A binder for this helical site on clathrin heavy chain faces a mixed chemical problem. Aromatic and aliphatic side chains, which favor burial, lie among acidic ones, which are costly to remove from water unless given a polar partner.

The target sequence was: MFLRSPEVGDRCYDDKMYEAAKLLYNNVSNFGRLASTLVHLGEYQAAVDGARKANSTRTWKEVCFACVDGKEFRLAQMCGLHIVVHADELEELINYYQDRGYFEELITMLEAALGLERAHMGMFTELAILYSKFKPQKMREHLELFWSRVNIPKVLRAAEQAHLWGELVFLYDKYEEYDNAIITMMSHPADAWKEGQFKDIVTKVANVELYYKAVQFYLEFKPLLLNDLLIVLSPRLDHTRAVNFFSKDAMQYASESKDIELAEELLAWFLNEDKKECFAACLFTCYDLLRPDVVLETAWRHNIMDFSMPYFIQVMREYLSKVDKLEASESLRKQEEQATESQPIVYALGH

The starting design, an 83-residue minibinder, was: DMDEVMAGMSPEERKRFKKLMKKLAKAKKELRDIEDSGDDDDDKKKKLRVKFLIVLLMLIDIVGDSFDGDFVSLFSALDAVDS

A model of the two together, with the target as the first chain:
């Protein structure tokens, strides 16, 4: 009678009489409290056996965490496999290992969990995050197998934070985030850029500005491959927009490089192709490189003075300002010469 | 298939197109020669890249005016001239 009273077992447990509590809980088949008692006795294998008989998430967690505290990682894993199948319990379990620095043991447990019939998105996601931080060499194979079974925003963020640019491009490609894939390849070319993959993905981007940025990237870093890119992009390029974009790029480069010959070649080209607006833009972009007398003759000969007049007005105003400054400087210099001539030569005689 | 690219062009456009293709081939060769020599003169490389871009702009404009912007034929012809 008294051996079957639940109060006697609980009283023994509360008084820390764990050997007695063990016998009493076993006698009444209270396997949850038995497992709790066994971990206090350091009998971790028996506690796992008790947790299996109780088969409650609460008991599995209690024994698992006690096994982690006791550094019994094989037994902790056995318990953990019964916990990870419940998505709502996964975060607490992961935090328990992480707070104690047991990252390798956590990874091993989650790797074993992928073999379970009840593997869920949280398991694949958290393992991917742990790989990104601690085992980046395993990240690629994991993503190749399970990219469709992970939480997309979390894994993208993890790959980005870990600077796994190749894996990030792989994910962007699989998730059809083609604009972001192209941007990533151009931003981190040493790790992420591959010729065939870039050409395949660039045809799929939604933002047409990225076509022109891709051409600029190849012009600067991959000039021998530029023709191959342009073949792929040519059906998507708007003719007028392409001319305007590259004309602006060429003008800007001529100005920054201070290449007078290039600026004059651009002007001649715009005139020969009747690109009056580009001609006018080039006058202002390359303003400091151009000779206004040459531009005046050219504009007059090609009957484009109306497109060039704002440029000549600015040139005339600037020249008048320079003449005014030179006249002022010359007047000051003459005044200083007259003052110097009137000044006695005192310092040469006495000091 | 330079003939296909030039089929929609006037005689003047064909002359201009051939001149630009020759300039483009020359610029490509000069750039390859600099890379093969191991010369790291960044200003020289930038000048050649801009000349390449200018000639490319001229070709794009001619192609867009002449045969409805079919750049595939243009760049196939560019590869043939480069040999």
């Amino acid at each position: 009678m008294f051996l079957r009273s639940p109060e006697v077992g609980d009283r023994c447990y509360d008084d820390k009489m764990y050997e007695a509590a063990k016998l009493l809980y076993n006698n009444v088949s209270n396997f949850g409290r038995l497992a709790s008692t066994l971990v206090h006795l350091g009998e971790y294998q028996a506690a796992v056996d008790g947790a299996r008989k109780a088969n409650s998430t609460r008991t599995w967690k209690e024994v698992c965490f006690a096994c982690v505290d006791g550094k019994e990682f094989r037994l902790a894993q056995m318990c953990g496999l019964h916990i990870v199948v419940h998505a709502d319990e996964l975060e607490e379990l992961i935090n328990y290992y992480q707070d104690r620095g047991y990252f390798e043991e956590l990874i091993t447990m989650l790797e074993a969990a992928l073999g379970l019939e009840r593997a869920h998105m949280g398991m694949f996601t958290e393992l991917a995050i742990l790989y990104s931080k601690f085992k980046p060499q395993k990240m690629r194979e994991h993503l190749e197998l399970f990219w469709s079974r992970v939480n997309i925003p979390k894994v993208l963020r993890a790959a980005e934070q870990a600077h796994l640019w190749g894996e990030l491009v792989f994910l962007y490609d699989k998730y059809e985030e083609y604009d972001n894939a192209i941007i990533t390849m151009m931003s981190h070319p040493a790790d992420a850029w591959k010729e065939g993959q870039f050409k395949d993905i660039v045809t799929k981007v939604a933002n047409v500005e990225l076509y022109y940025k891709a051409v600029q990237f190849y012009l600067e870093f991959k000039p021998l491959l530029l023709n191959d890119l342009l073949i792929v992009l040519s059906p998507r390029l708007d003719h007028t927009r392409a001319v305007n974009f590259f004309s602006k790029d060429a003008m800007q480069y001529a100005s920054e490089s201070k290449d007078i010959e290039l600026a004059e070649e651009l002007l001649a080209w715009f005139l020969n192709e009747d690109k009056k607006e580009c001609f006018a833009a080039c006058l202002f972009t390359c303003y400091d490189l151009l000779r206004p007398d040459v531009v005046l003759e050219t504009a007059w000969r090609h009957n484009i003075m109306d497109f060039s007049m704002p440029y000549f007005i600015q040139v005339m105003r600037e020249y008048l300002s320079k003449v005014d400054k030179l006249e002022a400087s010359e007047s000051l210099r003459k005044q200083e010469e007259q003052a110097t001539e009137s000044q006695p030569i005192v310092y040469a005689l006495g000091h | 298939d330079m003939d296909e690219v030039m089929a929609g062009m006037s005689p003047e456009e064909r002359k201009r197109f051939k001149k630009l293709m020759k300039k483009l081939a020359k610029a490509k060769k000069e750039l390859r020669d600099i890379e093969d020599s191991g010369d790291d003169d960044d200003d020289k490389k930038k000048k050649l890249r801009v000349k390449f871009l200018i000639v490319l702009l001229m070709l794009i404009d001619i192609v867009g005016d002449s045969f409805d912007g079919d750049f595939v034929s243009l760049f196939s012809a560019l590869d043939a001239v480069d040999s």

All structures and mutational effects described here were computed, not measured. Each mutant was made from, and compared with, the current lead, meaning the best design up to that point. Mutations were always in the binder.

The first mutant changed F to L at position 71, in helix 4. The starting design had no reliable placement on the target, so F71 had no assignable partners. Predicted affinity stayed about the same, the placement remained uncertain, and the mutation was dropped.

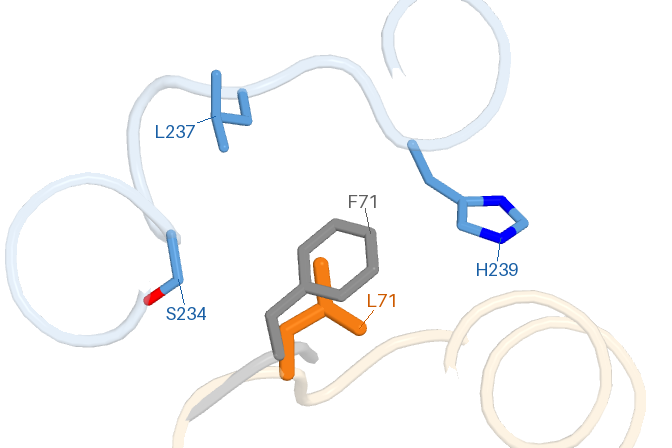
F to L at position 71, with the old side chain gray, the new one orange, and target S234, L237 and H239 blue. Only one of the repeated predictions is pictured each time, with dashes for its possible hydrogen bonds; the description keeps to bonds found in a majority of the models.

Next, K to R at position 47 was paired with D to E at position 61, both in helix 3 and without known contacts. The mutant scored about level with the start and was set aside. These charge-preserving mutations left the binding mode unresolved.

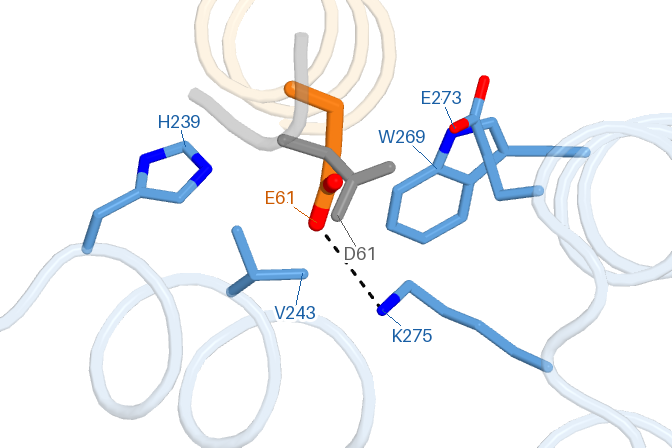
D to E at position 61, with target W269, E273 and K275.

D to Q at position 65 neutralized a helix 3 residue whose partners were likewise unknown. The modelled interaction was essentially unchanged, with still no dependable pose, and the start remained the current lead.

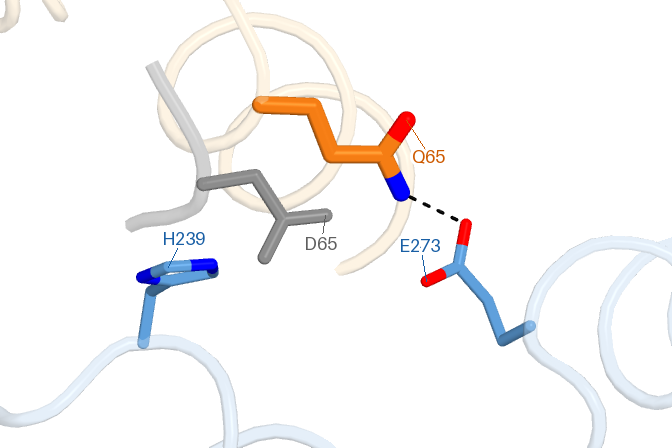
D to Q at position 65, with target H239 and E273.

V to A at position 50 shortened another helix 3 residue with no assignable contacts. The mutant was a far better predicted binder and became the current lead. It adopted a defined pose, with A50 against target Y253. The branched valine had probably kept the helix from approaching closely enough.

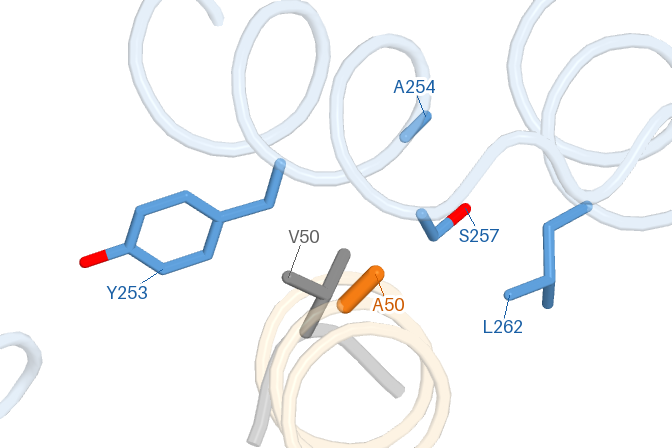
V to A at position 50, with target Y253, A254, S257 and L262.

One turn along, I to W at position 54 replaced a residue resting on target L262 and L266. Predicted affinity decreased sharply. The binder could no longer be placed reliably, suggesting that there was no room for an indole.

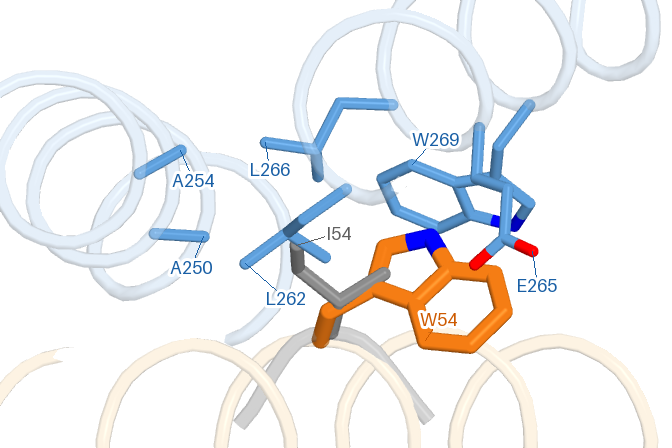
I to W at position 54, with target L262, L266 and W269.

L to I at position 57 reshaped a helix 3 residue touching target V243, F246 and W269. The mutant scored below the current lead. Isoleucine kept both aromatic partners but exchanged V243 for target S247, and binder F71 lost target S234. Since the two side chains are isomers, shape was the likely cause, with branching near the backbone fitting less well.

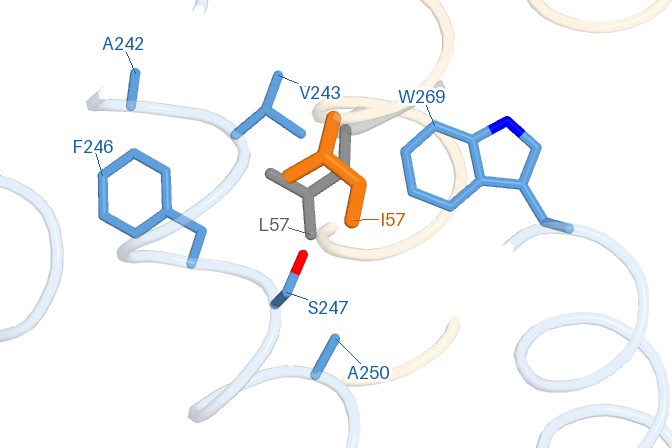
L to I at position 57, with target V243, F246, S247 and W269.

G to K at position 64 added a long, charged side chain where helix 3 had only grazed target H239. The modelled interaction got weaker. Lysine merely brushed target V243, and binder F75 lost a backbone hydrogen bond to target N227. The added bulk may have disturbed the fit without gaining a charge partner.

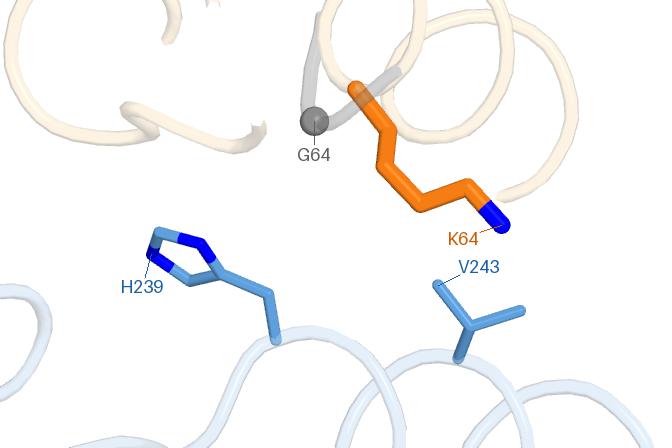
G to K at position 64, with target H239 and V243.

M to W at position 58 enlarged a helix 3 residue lying against target W269. The result was a far poorer predicted binder, with no trustworthy pose. A rigid ring system presumably could not adapt to the space occupied by flexible methionine.

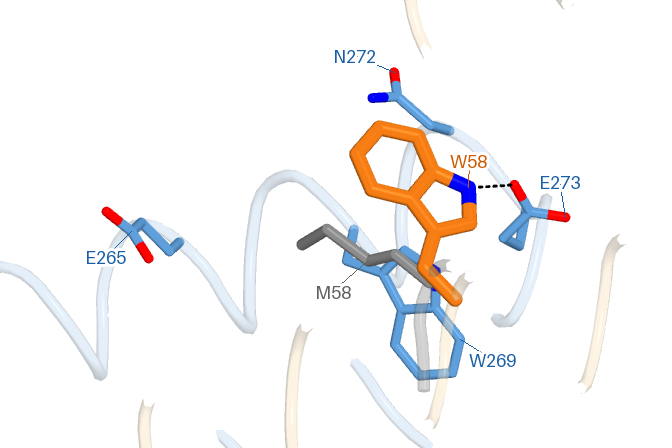
M to W at position 58, with target E265, W269 and E273.

K to Y at position 46, in helix 3, replaced a lysine in faint contact with target E256 and S257. Predicted affinity decreased. Tyrosine packed against both and against target Y253, so the contacts did not explain the decline, although losing a positive charge near E256 may have mattered.

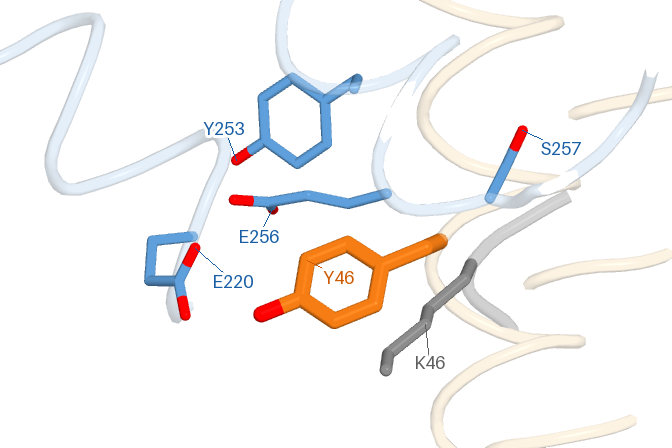
K to Y at position 46, with target Y253, E256 and S257.

K to R at position 47 was then combined with A to G at position 50. The lysine had touched target S257 and D259, and the alanine target Y253. This mutant scored below the current lead. Arginine retained only D259, while glycine scarcely reached target Y253 and L262. Alanine may be the best size here, between valine and helix-destabilizing glycine, but the arginine could also have contributed.

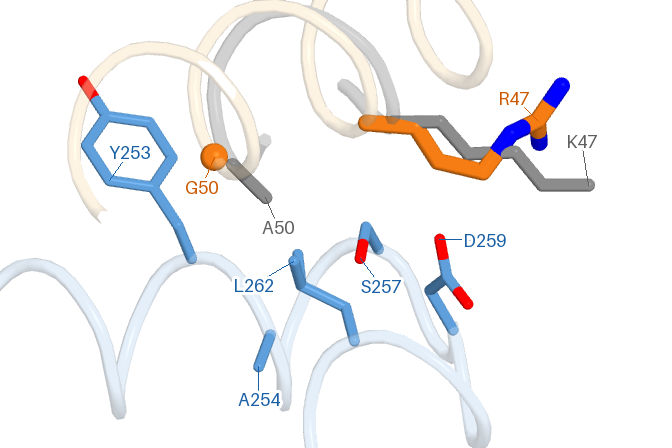
K to R at position 47 and A to G at position 50, with target Y253, S257, D259 and L262.

R to G at position 49 removed a helix 3 side chain that formed salt bridges with target E220 and E256 and lay against target Y253. The modelled interaction became much weaker. The binder shifted, leaving glycine in glancing contact with target L219, P223 and L226, and new salt bridges elsewhere did not compensate. Arginine had probably helped to position the helix through both charge and packing.

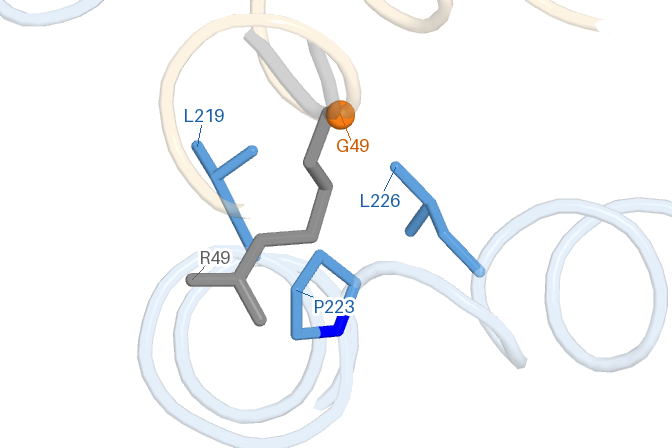
R to G at position 49, with the old binder laid onto the new pose beside target L219, P223 and L226.

E to Q at position 35, in helix 2, accompanied M to E at position 58. The original residues had contacted target L224 and W269, respectively. The mutant was a poorer predicted binder. Glutamine hardly reached L224, while glutamate still lay against W269. A carboxylate plausibly suited that ring less than methionine did, though the two effects were not separated.

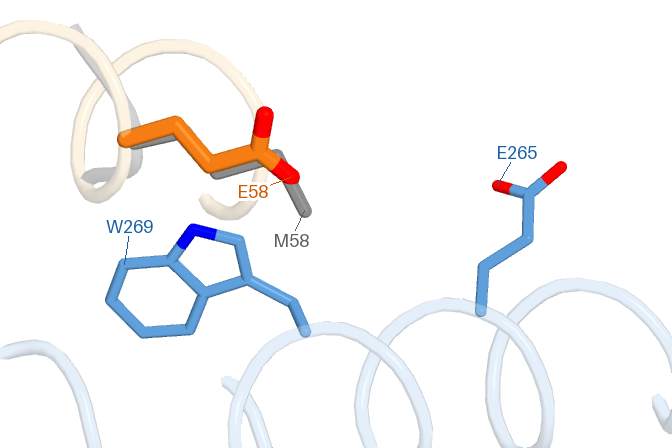
M to E at position 58, with target E265 and W269.

E to M at position 35 came with I to L at position 60, in helix 3, altering residues that touched target L224 and V243, respectively. Predicted affinity decreased greatly, and the pose became uncertain. With no contacts to inspect, the loss could not be assigned to either mutation.

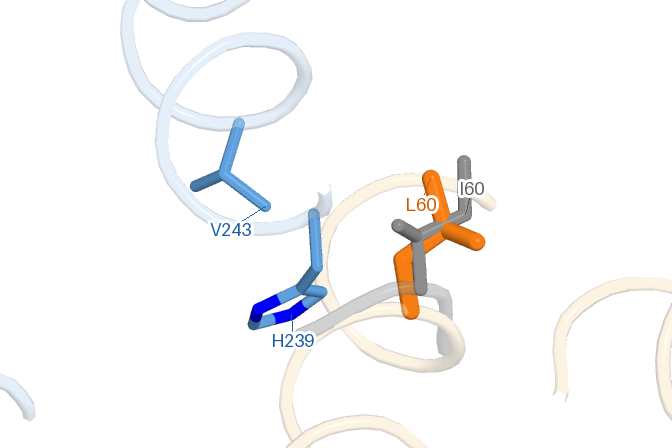
I to L at position 60, with target H239 and V243.

R to L at position 16, in helix 2, was combined with F to L at position 71. The arginine had formed a salt bridge with target E273, and the phenylalanine had touched target S234 and H239. The mutant scored above the current lead and replaced it. Binder L16 now met target W269, binder L71 met target L237 and H239, and binder I60 gained a backbone hydrogen bond to H239. Hydrophobic packing may have outweighed the lost salt bridge. Neither mutation could be credited alone, since the earlier test at position 71 used a design without a defined pose.

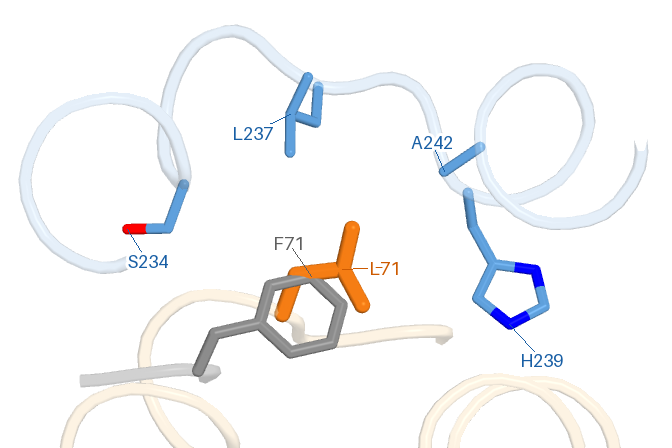
F to L at position 71, with target S234, L237 and H239.

K to F at position 51, in helix 3, was paired with D to Q at position 79, in helix 4. The lysine had rested on target L262, and the aspartate on target I231, near the like charge of target D228. The modelled interaction got far weaker. Both new residues kept those packing partners, but binder L16 lost target W269, binder F52 lost target L219, and binder K23 lost its salt bridge to target E265. The phenyl ring may have disturbed the seating of the helices.

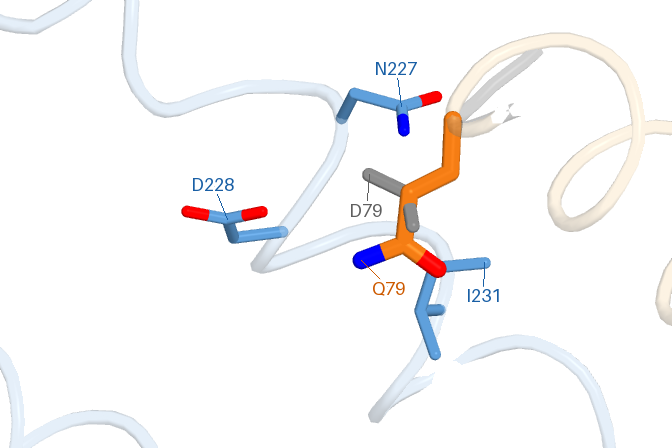
D to Q at position 79, with target N227, D228 and I231.

L to F at position 57 enlarged a residue that now touched target V243, F246, S247 and F270. The mutant was a better predicted binder and became the current lead. Phenylalanine gave up V243, kept the others and added target A250, L266 and W269. Its flat ring apparently filled this aromatic pocket better than either leucine or isoleucine.

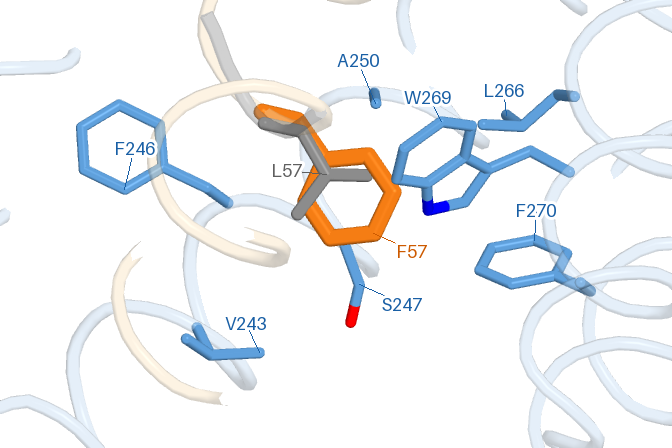
L to F at position 57, with target F246, A250, L266, W269 and F270.

D to Q at position 79 was then made alone, again replacing the aspartate beside target I231 and D228. Predicted affinity was about unchanged, and the mutation was not kept. Glutamine retained I231 and hydrogen-bonded to D228, but relieving the apparent repulsion brought no clear benefit. This suggested that the phenylalanine at position 51 had caused the earlier loss, although the backgrounds differed.

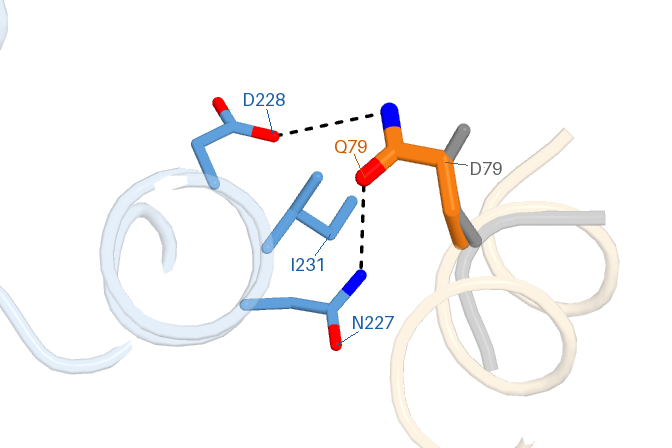
D to Q at position 79, with target N227, D228 and I231.

The best design, a far better predicted binder than the start, carried R to L at position 16, V to A at position 50, L to F at position 57 and F to L at position 71.

Its sequence was: DMDEVMAGMSPEERKLFKKLMKKLAKAKKELRDIEDSGDDDDDKKKKLRAKFLIVLFMLIDIVGDSFDGDLVSLFSALDAVDS

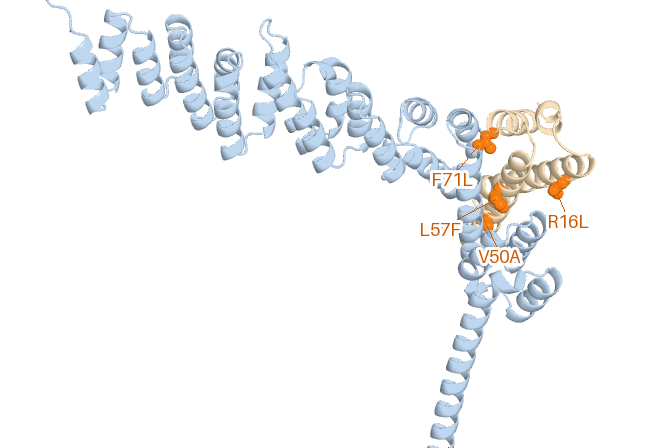
The final complex, with the target pale blue, the binder pale orange and side chains differing from the start as orange spheres.

Overall, the predictions favored a closely seated helix 3, with alanine at position 50 against target Y253 and phenylalanine at position 57 among target F246, W269 and F270. Hydrophobic binder residues F52, L53, I54, M58 and I60 completed this face, supported by V72 and F75 in helix 4, and leucines at positions 16 and 71 were favored as a pair. The predictions also favored retaining binder K46, R49 and probably K51 beside this acidic surface, and glycine at position 64. They disfavored valine at 50, isoleucine at 57, tryptophan at 54 or 58, and loss of the arginine side chain at 49. Among the positions tested, added aromatic bulk helped only at 57, where the target appeared to have a pocket to receive it.